# Mutating a nanobody against a DUF1330 protein

The target is a DUF1330 domain-containing protein from unclassified Paracoccaceae.

Target sequence: MSKVVCIVTYKEITDQAKLAAYAAMAPATVEKYGGQFLARGYPVALRESGQQERTVVGIWESIDVALQWYESPEYKECLEVLGDGALHDIKFLDHI

Starting nanobody, numbered sequentially rather than by an antibody scheme: QVQLVESGGGLVQAGDSLRLSCAASGRTVNFWLMGWFRQAPGKERERVASILVPGDKTDYADSVKGRFTISRDNAKRTLYLQMNTLKPEDTAVYYCAAWDDYDNIYWGQGTQVTVSS

All structures and outcomes here are computed predictions, plausible but untested by experiment.

## Round 1: N104→K

With N104→K, the modelled complex seems just as tightly bound as the starting design. N104, in the binder's CDR3 loop, has no lasting contact with the target, and the longer, positively charged lysine finds none either. Elsewhere, binder W32 loses its contact with target A23, at no evident net cost. The starting design remains the current lead.

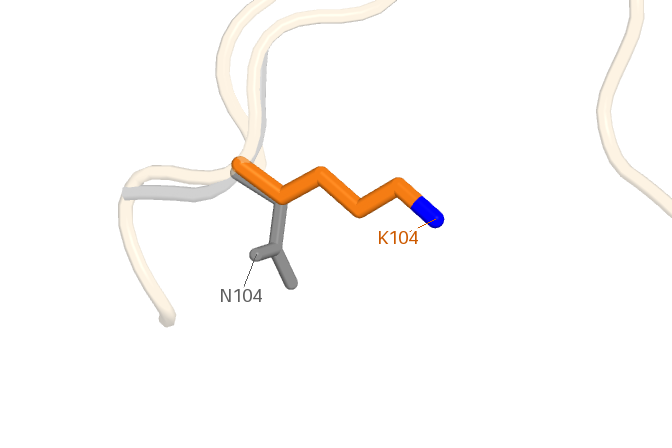
N104→K, with the old side chain gray and the new one orange; target residues, blue in close-ups, are too distant to be drawn here. Dashes in these pictures mark polar contacts in a single prediction; the discussion ignores those that don't recur across predictions.

## Round 2: L33→A

Mutant: L33→A; predicted classification: strongly affinity-reducing. In the current lead, this CDR1 leucine rests against Q16 and A20 on a target helix. With alanine, the nanobody can no longer be placed reliably on the target. A lone methyl group probably falls short of the surface that leucine covers, leaving a gap beside the helix. L33 stays.

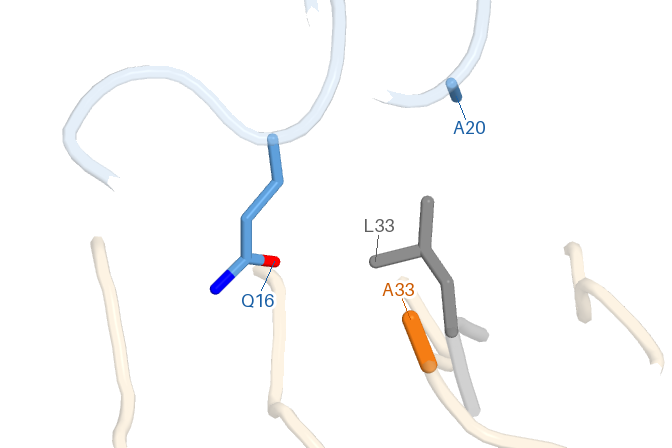
L33→A, with target Q16 and A20.

## Round 3: P54→V

Swapping in P54→V is predicted to make the nanobody a stronger binder. The CDR2 proline lies against target Y42, and valine keeps that contact while also reaching target Q52. Some packing is lost elsewhere: binder W32 with target A23, binder L33 with target A20, and binder S50 with target Q16, although the serine keeps its hydrogen bond.

The branched valine may cover this patch of target loops well enough to outweigh those losses. Removing the proline ring could also let the backbone settle differently. V54 is carried forward in the new lead.

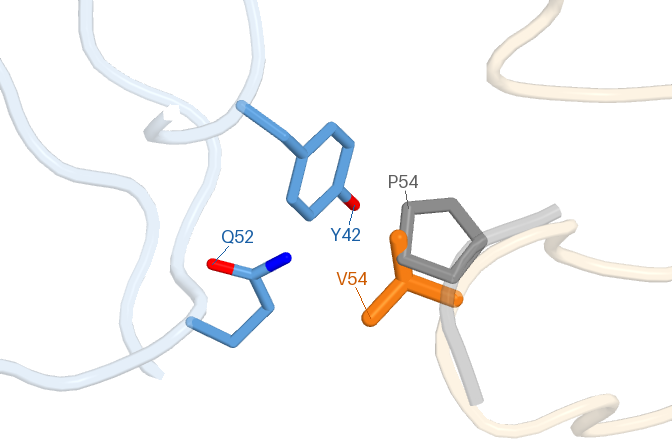
P54→V, with target Y42 and Q52.

## Round 4: L52→W

Carrying L52→W, the computed complex appears far less stable than the current lead. L52 in CDR2 sits against target I13 and Q16, whereas the tryptophan variant has no dependable binding arrangement. Leucine is a natural partner for an isoleucine and for the methylene groups of a glutamine. The broad, rigid indole is also hydrophobic, but it may not fit the same space. The mutation is dropped.

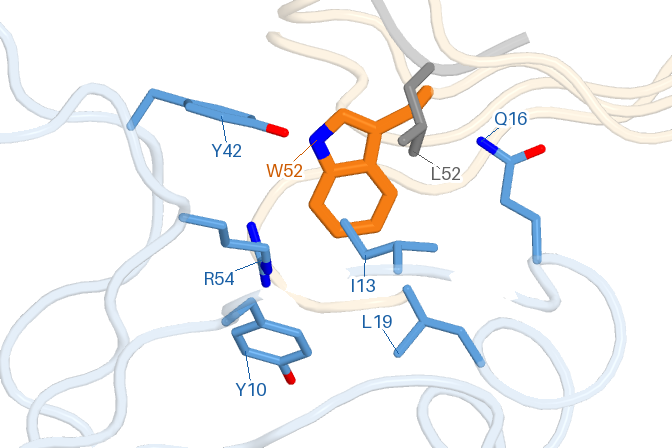
L52→W, with target Y10, I13, Q16, L19, Y42 and R54.

## Round 5: S50→R

With S50→R, the predicted complex seems much more loosely bound. The small CDR2 serine forms a hydrogen bond to target Q16. With arginine, the binder's position becomes uncertain, so no new contacts can be trusted. Q16 is already surrounded by binder residues, and a long, charged side chain probably crowds them while giving up the serine's short-range bond. S50 is retained.

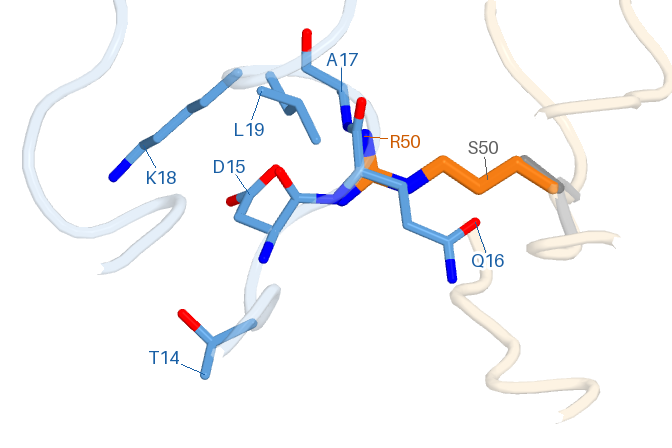
S50→R, laid onto the earlier design's pose, with target residues T14 through L19.

## Round 6: V54→L

Mutant: V54→L; predicted classification: affinity-reducing. Leucine touches target Y42 and Q52 just as valine does, so the contacts do not explain the decline. One possibility is that this CDR2 site suits valine's compact shape, branched close to the backbone, better than a longer and more flexible side chain. The current lead keeps V54.

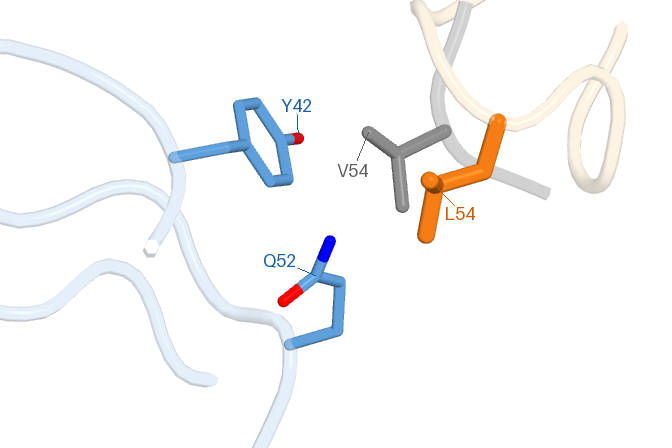
V54→L, with target Y42 and Q52.

## Round 7: D59→P

Swapping in D59→P is expected to leave the nanobody a far weaker binder. D59 in CDR2 lies against target Q16 and hydrogen-bonds to its backbone, though it also sits near the like-charged target D15. The proline variant yields no trustworthy docked structure. Proline removes the possible repulsion, but its side chain cannot accept a hydrogen bond, and its ring may strain the binder's backbone. D59 stays.

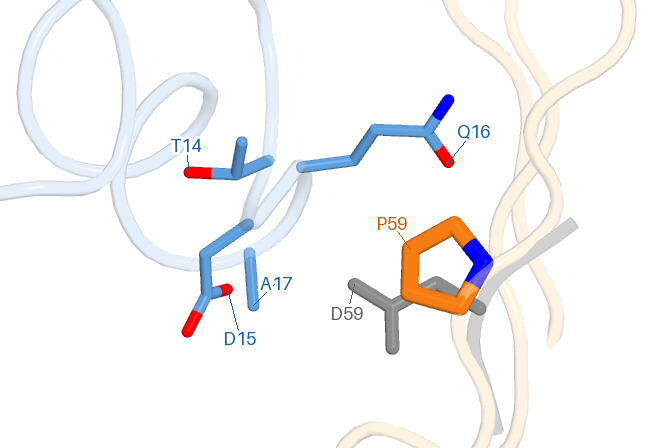
D59→P, with target T14, D15, Q16 and A17.

## Round 8: D59→G

Carrying D59→G, the modelled complex appears much less stable than the current lead. Aspartate's defined contacts with target Q16 again give way to an uncertain placement. Flexible glycine and rigid proline both fare badly, which points to what they share: loss of the aspartate side chain. Its hold on Q16 seems worth more than relief from the charge of target D15, although either replacement could also disturb the local fold. Glycine is set aside too.

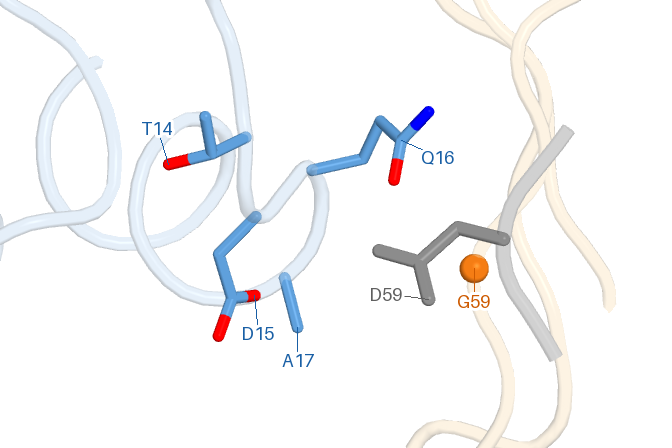
D59→G, with target T14, D15, Q16 and A17.

## Round 9: K57→T

With K57→T, the computed complex seems about as tightly bound as the current lead. This CDR2 lysine hydrogen-bonds through its side chain to the backbone of target I13, and through its own backbone to target Q16. Threonine keeps only the bond to Q16. The link to I13 apparently adds little, perhaps because holding a flexible lysine in place offsets the benefit. The current lead is unchanged.

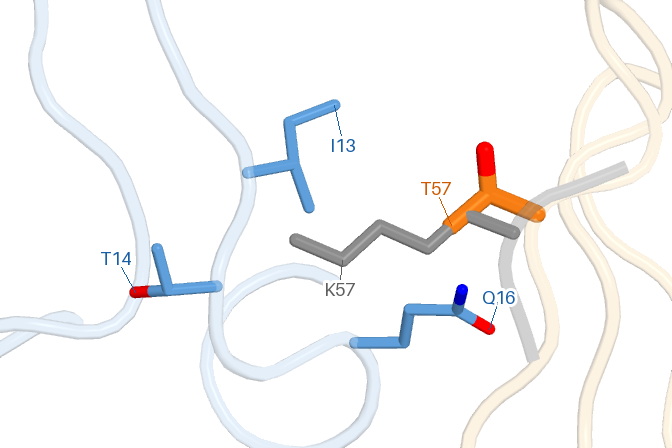
K57→T, with target I13, T14 and Q16.

## Round 10: W99→L

Mutant: W99→L; predicted classification: affinity-enhancing. Both side chains at this CDR3 position meet target A20, and the differences appear elsewhere. Binder L33 regains its contact with target A20, binder S50 again nestles against target Q16, and binder D103 now reaches target P27. Binder D101 gives up a contact with target G41.

The smaller leucine may let neighbouring residues settle against the helix while still giving A20 a nonpolar partner. L99 joins V54 in the new lead.

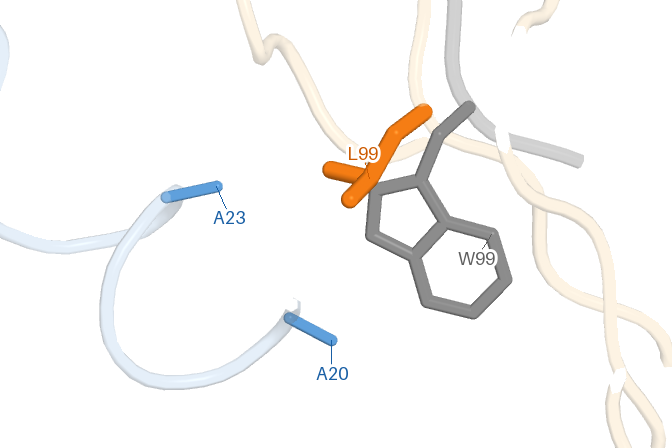
W99→L, with target A20 and A23.

## Round 11: L33→N

Swapping in L33→N is predicted to weaken binding greatly. Leucine covers target Q16 and A20, but with asparagine no clear binding mode emerges. Asparagine is much closer to leucine in size than alanine is, so the result suggests that nonpolar character matters as well as reach. Burying an amide against the methyl group of A20 would cost it hydrogen bonds to water, which that methyl cannot replace. The mutation is discarded.

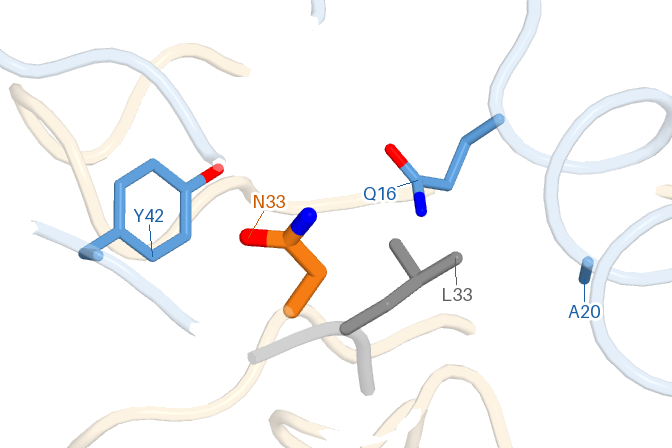
L33→N, with target Q16, A20 and Y42.

## Round 12: K57→A

Carrying K57→A, the predicted complex appears as stable as the current lead. Like threonine, alanine loses the side-chain hydrogen bond to target I13 and keeps the backbone bond to target Q16. Together, the variants suggest that this position contributes mainly through its main chain, with little need for length or positive charge. With no gain from the change, K57 stays.

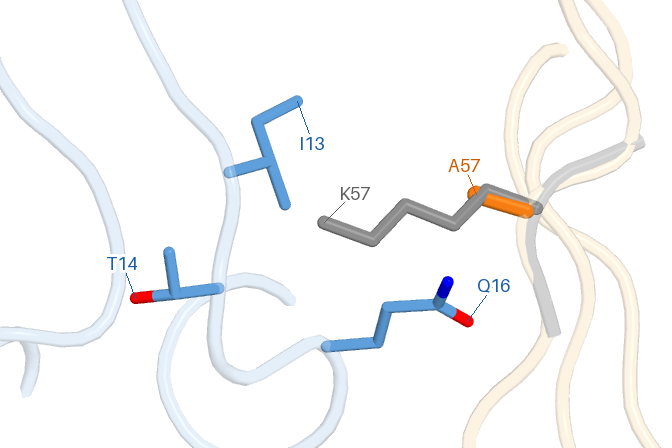
K57→A, with target I13, T14 and Q16.

## Round 13: L33→F

With L33→F, the modelled complex seems more tightly bound. Phenylalanine keeps leucine's partners, target Q16 and A20. Around it, binder W32 recovers its contact with target A23, and binder L99 and I105 both reach target A24. Binder K57 loses its bond to the backbone of target I13, which already looks dispensable.

The flat, nonpolar ring probably covers this alanine-rich helix face more fully, and it may help seat CDR3 farther along the same face. F33 is carried forward with V54 and L99.

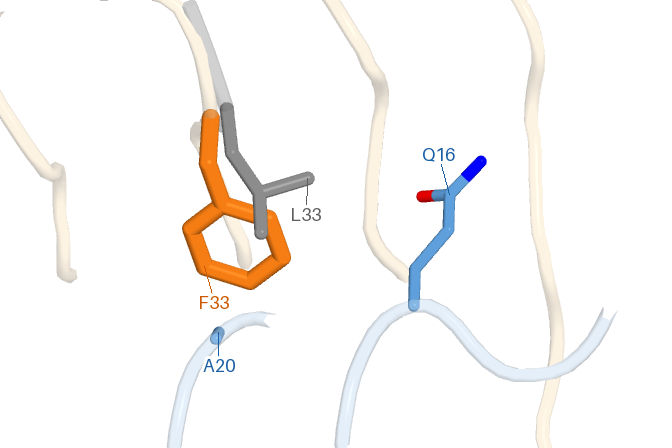
L33→F, with target Q16 and A20.

## Round 14: L52→A

Mutant: L52→A; predicted classification: strongly affinity-reducing. Leucine spans target I13 and Q16, and shortening it leaves the binder without a convincing position on the target. Alanine is probably too short to fill a space for which tryptophan seems too large. This CDR2 site therefore appears to need a medium-sized hydrophobic side chain, and L52 remains.

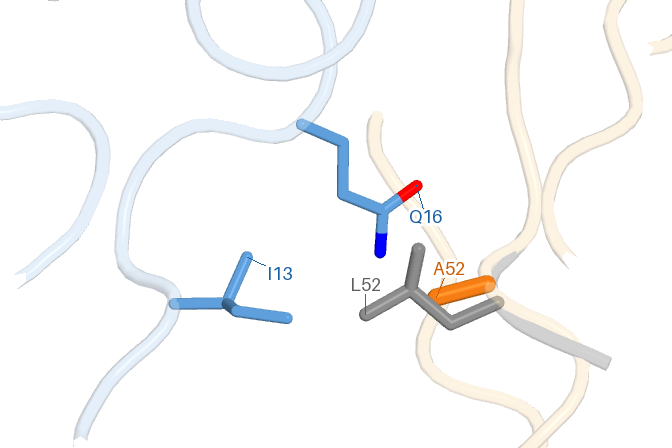
L52→A, with target I13 and Q16.

## Round 15: F33→G

Swapping in F33→G is expected to leave a much weaker binder. The ring's contacts with target Q16 and A20 disappear, and glycine makes no persistent contact in their place. Binder W32 also parts from target A23, and binder L99 from target A24. Both of those contacts arrived with phenylalanine, supporting the idea that nonpolar bulk here helps position its neighbours. The current lead keeps F33.

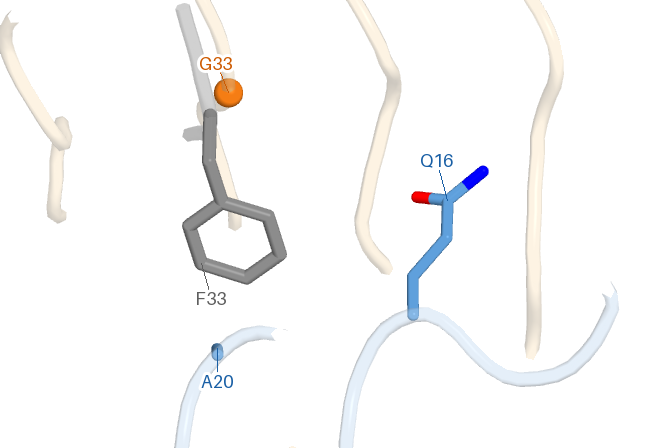
F33→G, with target Q16 and A20.

## Round 16: T58→S

Carrying T58→S, the computed complex appears about as stable as the current lead. Threonine and serine at this CDR2 position both only graze target Q16. The mutation keeps the hydroxyl and removes a methyl group that seems to do little at the interface. T58 is retained.

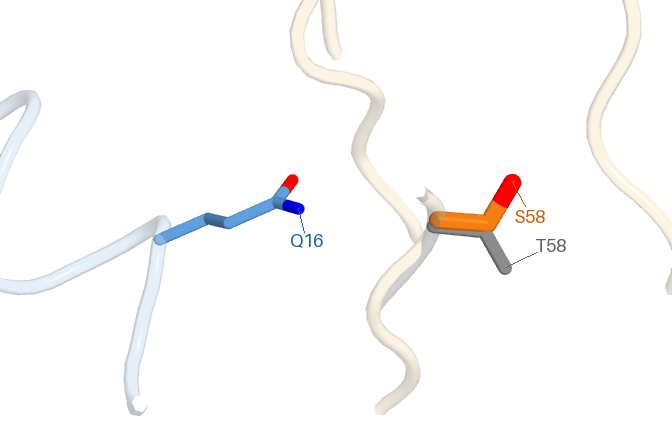
T58→S, with target Q16.

## The design with L33→F, P54→V and W99→L

The best design overall is the lead from round 13, which is predicted to bind far better than the starting nanobody. Its interface is modelled with confidence.

Final sequence: QVQLVESGGGLVQAGDSLRLSCAASGRTVNFWFMGWFRQAPGKERERVASILVVGDKTDYADSVKGRFTISRDNAKRTLYLQMNTLKPEDTAVYYCAALDDYDNIYWGQGTQVTVSS

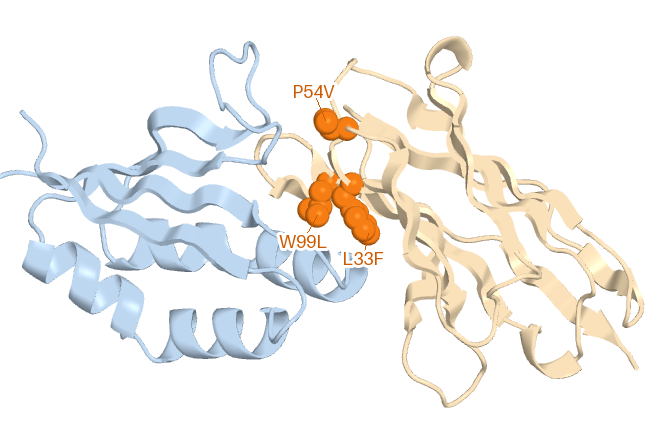
The whole final complex, with the target pale blue, the binder pale orange and the changed side chains F33, V54 and L99 as orange spheres.

## What the predictions favor against this target

The predictions favor a binder that closely surrounds target Q16. Binder S50 hydrogen-bonds to it, as do the backbones of I51 and K57. Binder D59 bonds to its main chain, while F33 and L52 press against it. The preferred side chains are a small polar serine at 50, a medium-sized hydrophobic leucine at 52, and aspartate at 59 despite the nearby target D15.

The target's helix face at A20, A23 and A24 favors nonpolar partners sized to each site. Of the residues tried, phenylalanine does best at binder position 33, whereas leucine does better than the larger tryptophan at 99. Beside target Y42 and Q52, valine at binder position 54 is preferred to both proline and leucine.

Other contacts complete the final model, though no mutation tests their importance. Binder W32 lies against target L19, A23, Y42 and R54, and framework residue R47 meets target A17. In CDR3, D101 forms a salt bridge with target R54, D103 pairs with target R40 and R54, and the backbone of Y102 bonds to R40. Acidic side chains thus seem well matched to these arginines.

Binder positions 57, 58 and 104 tolerate the mutations tried but gain nothing from them. The predictions argue most strongly against a tiny or polar residue at 33, a long charged one at 50, a much larger or smaller one at 52, and glycine or proline in place of D59.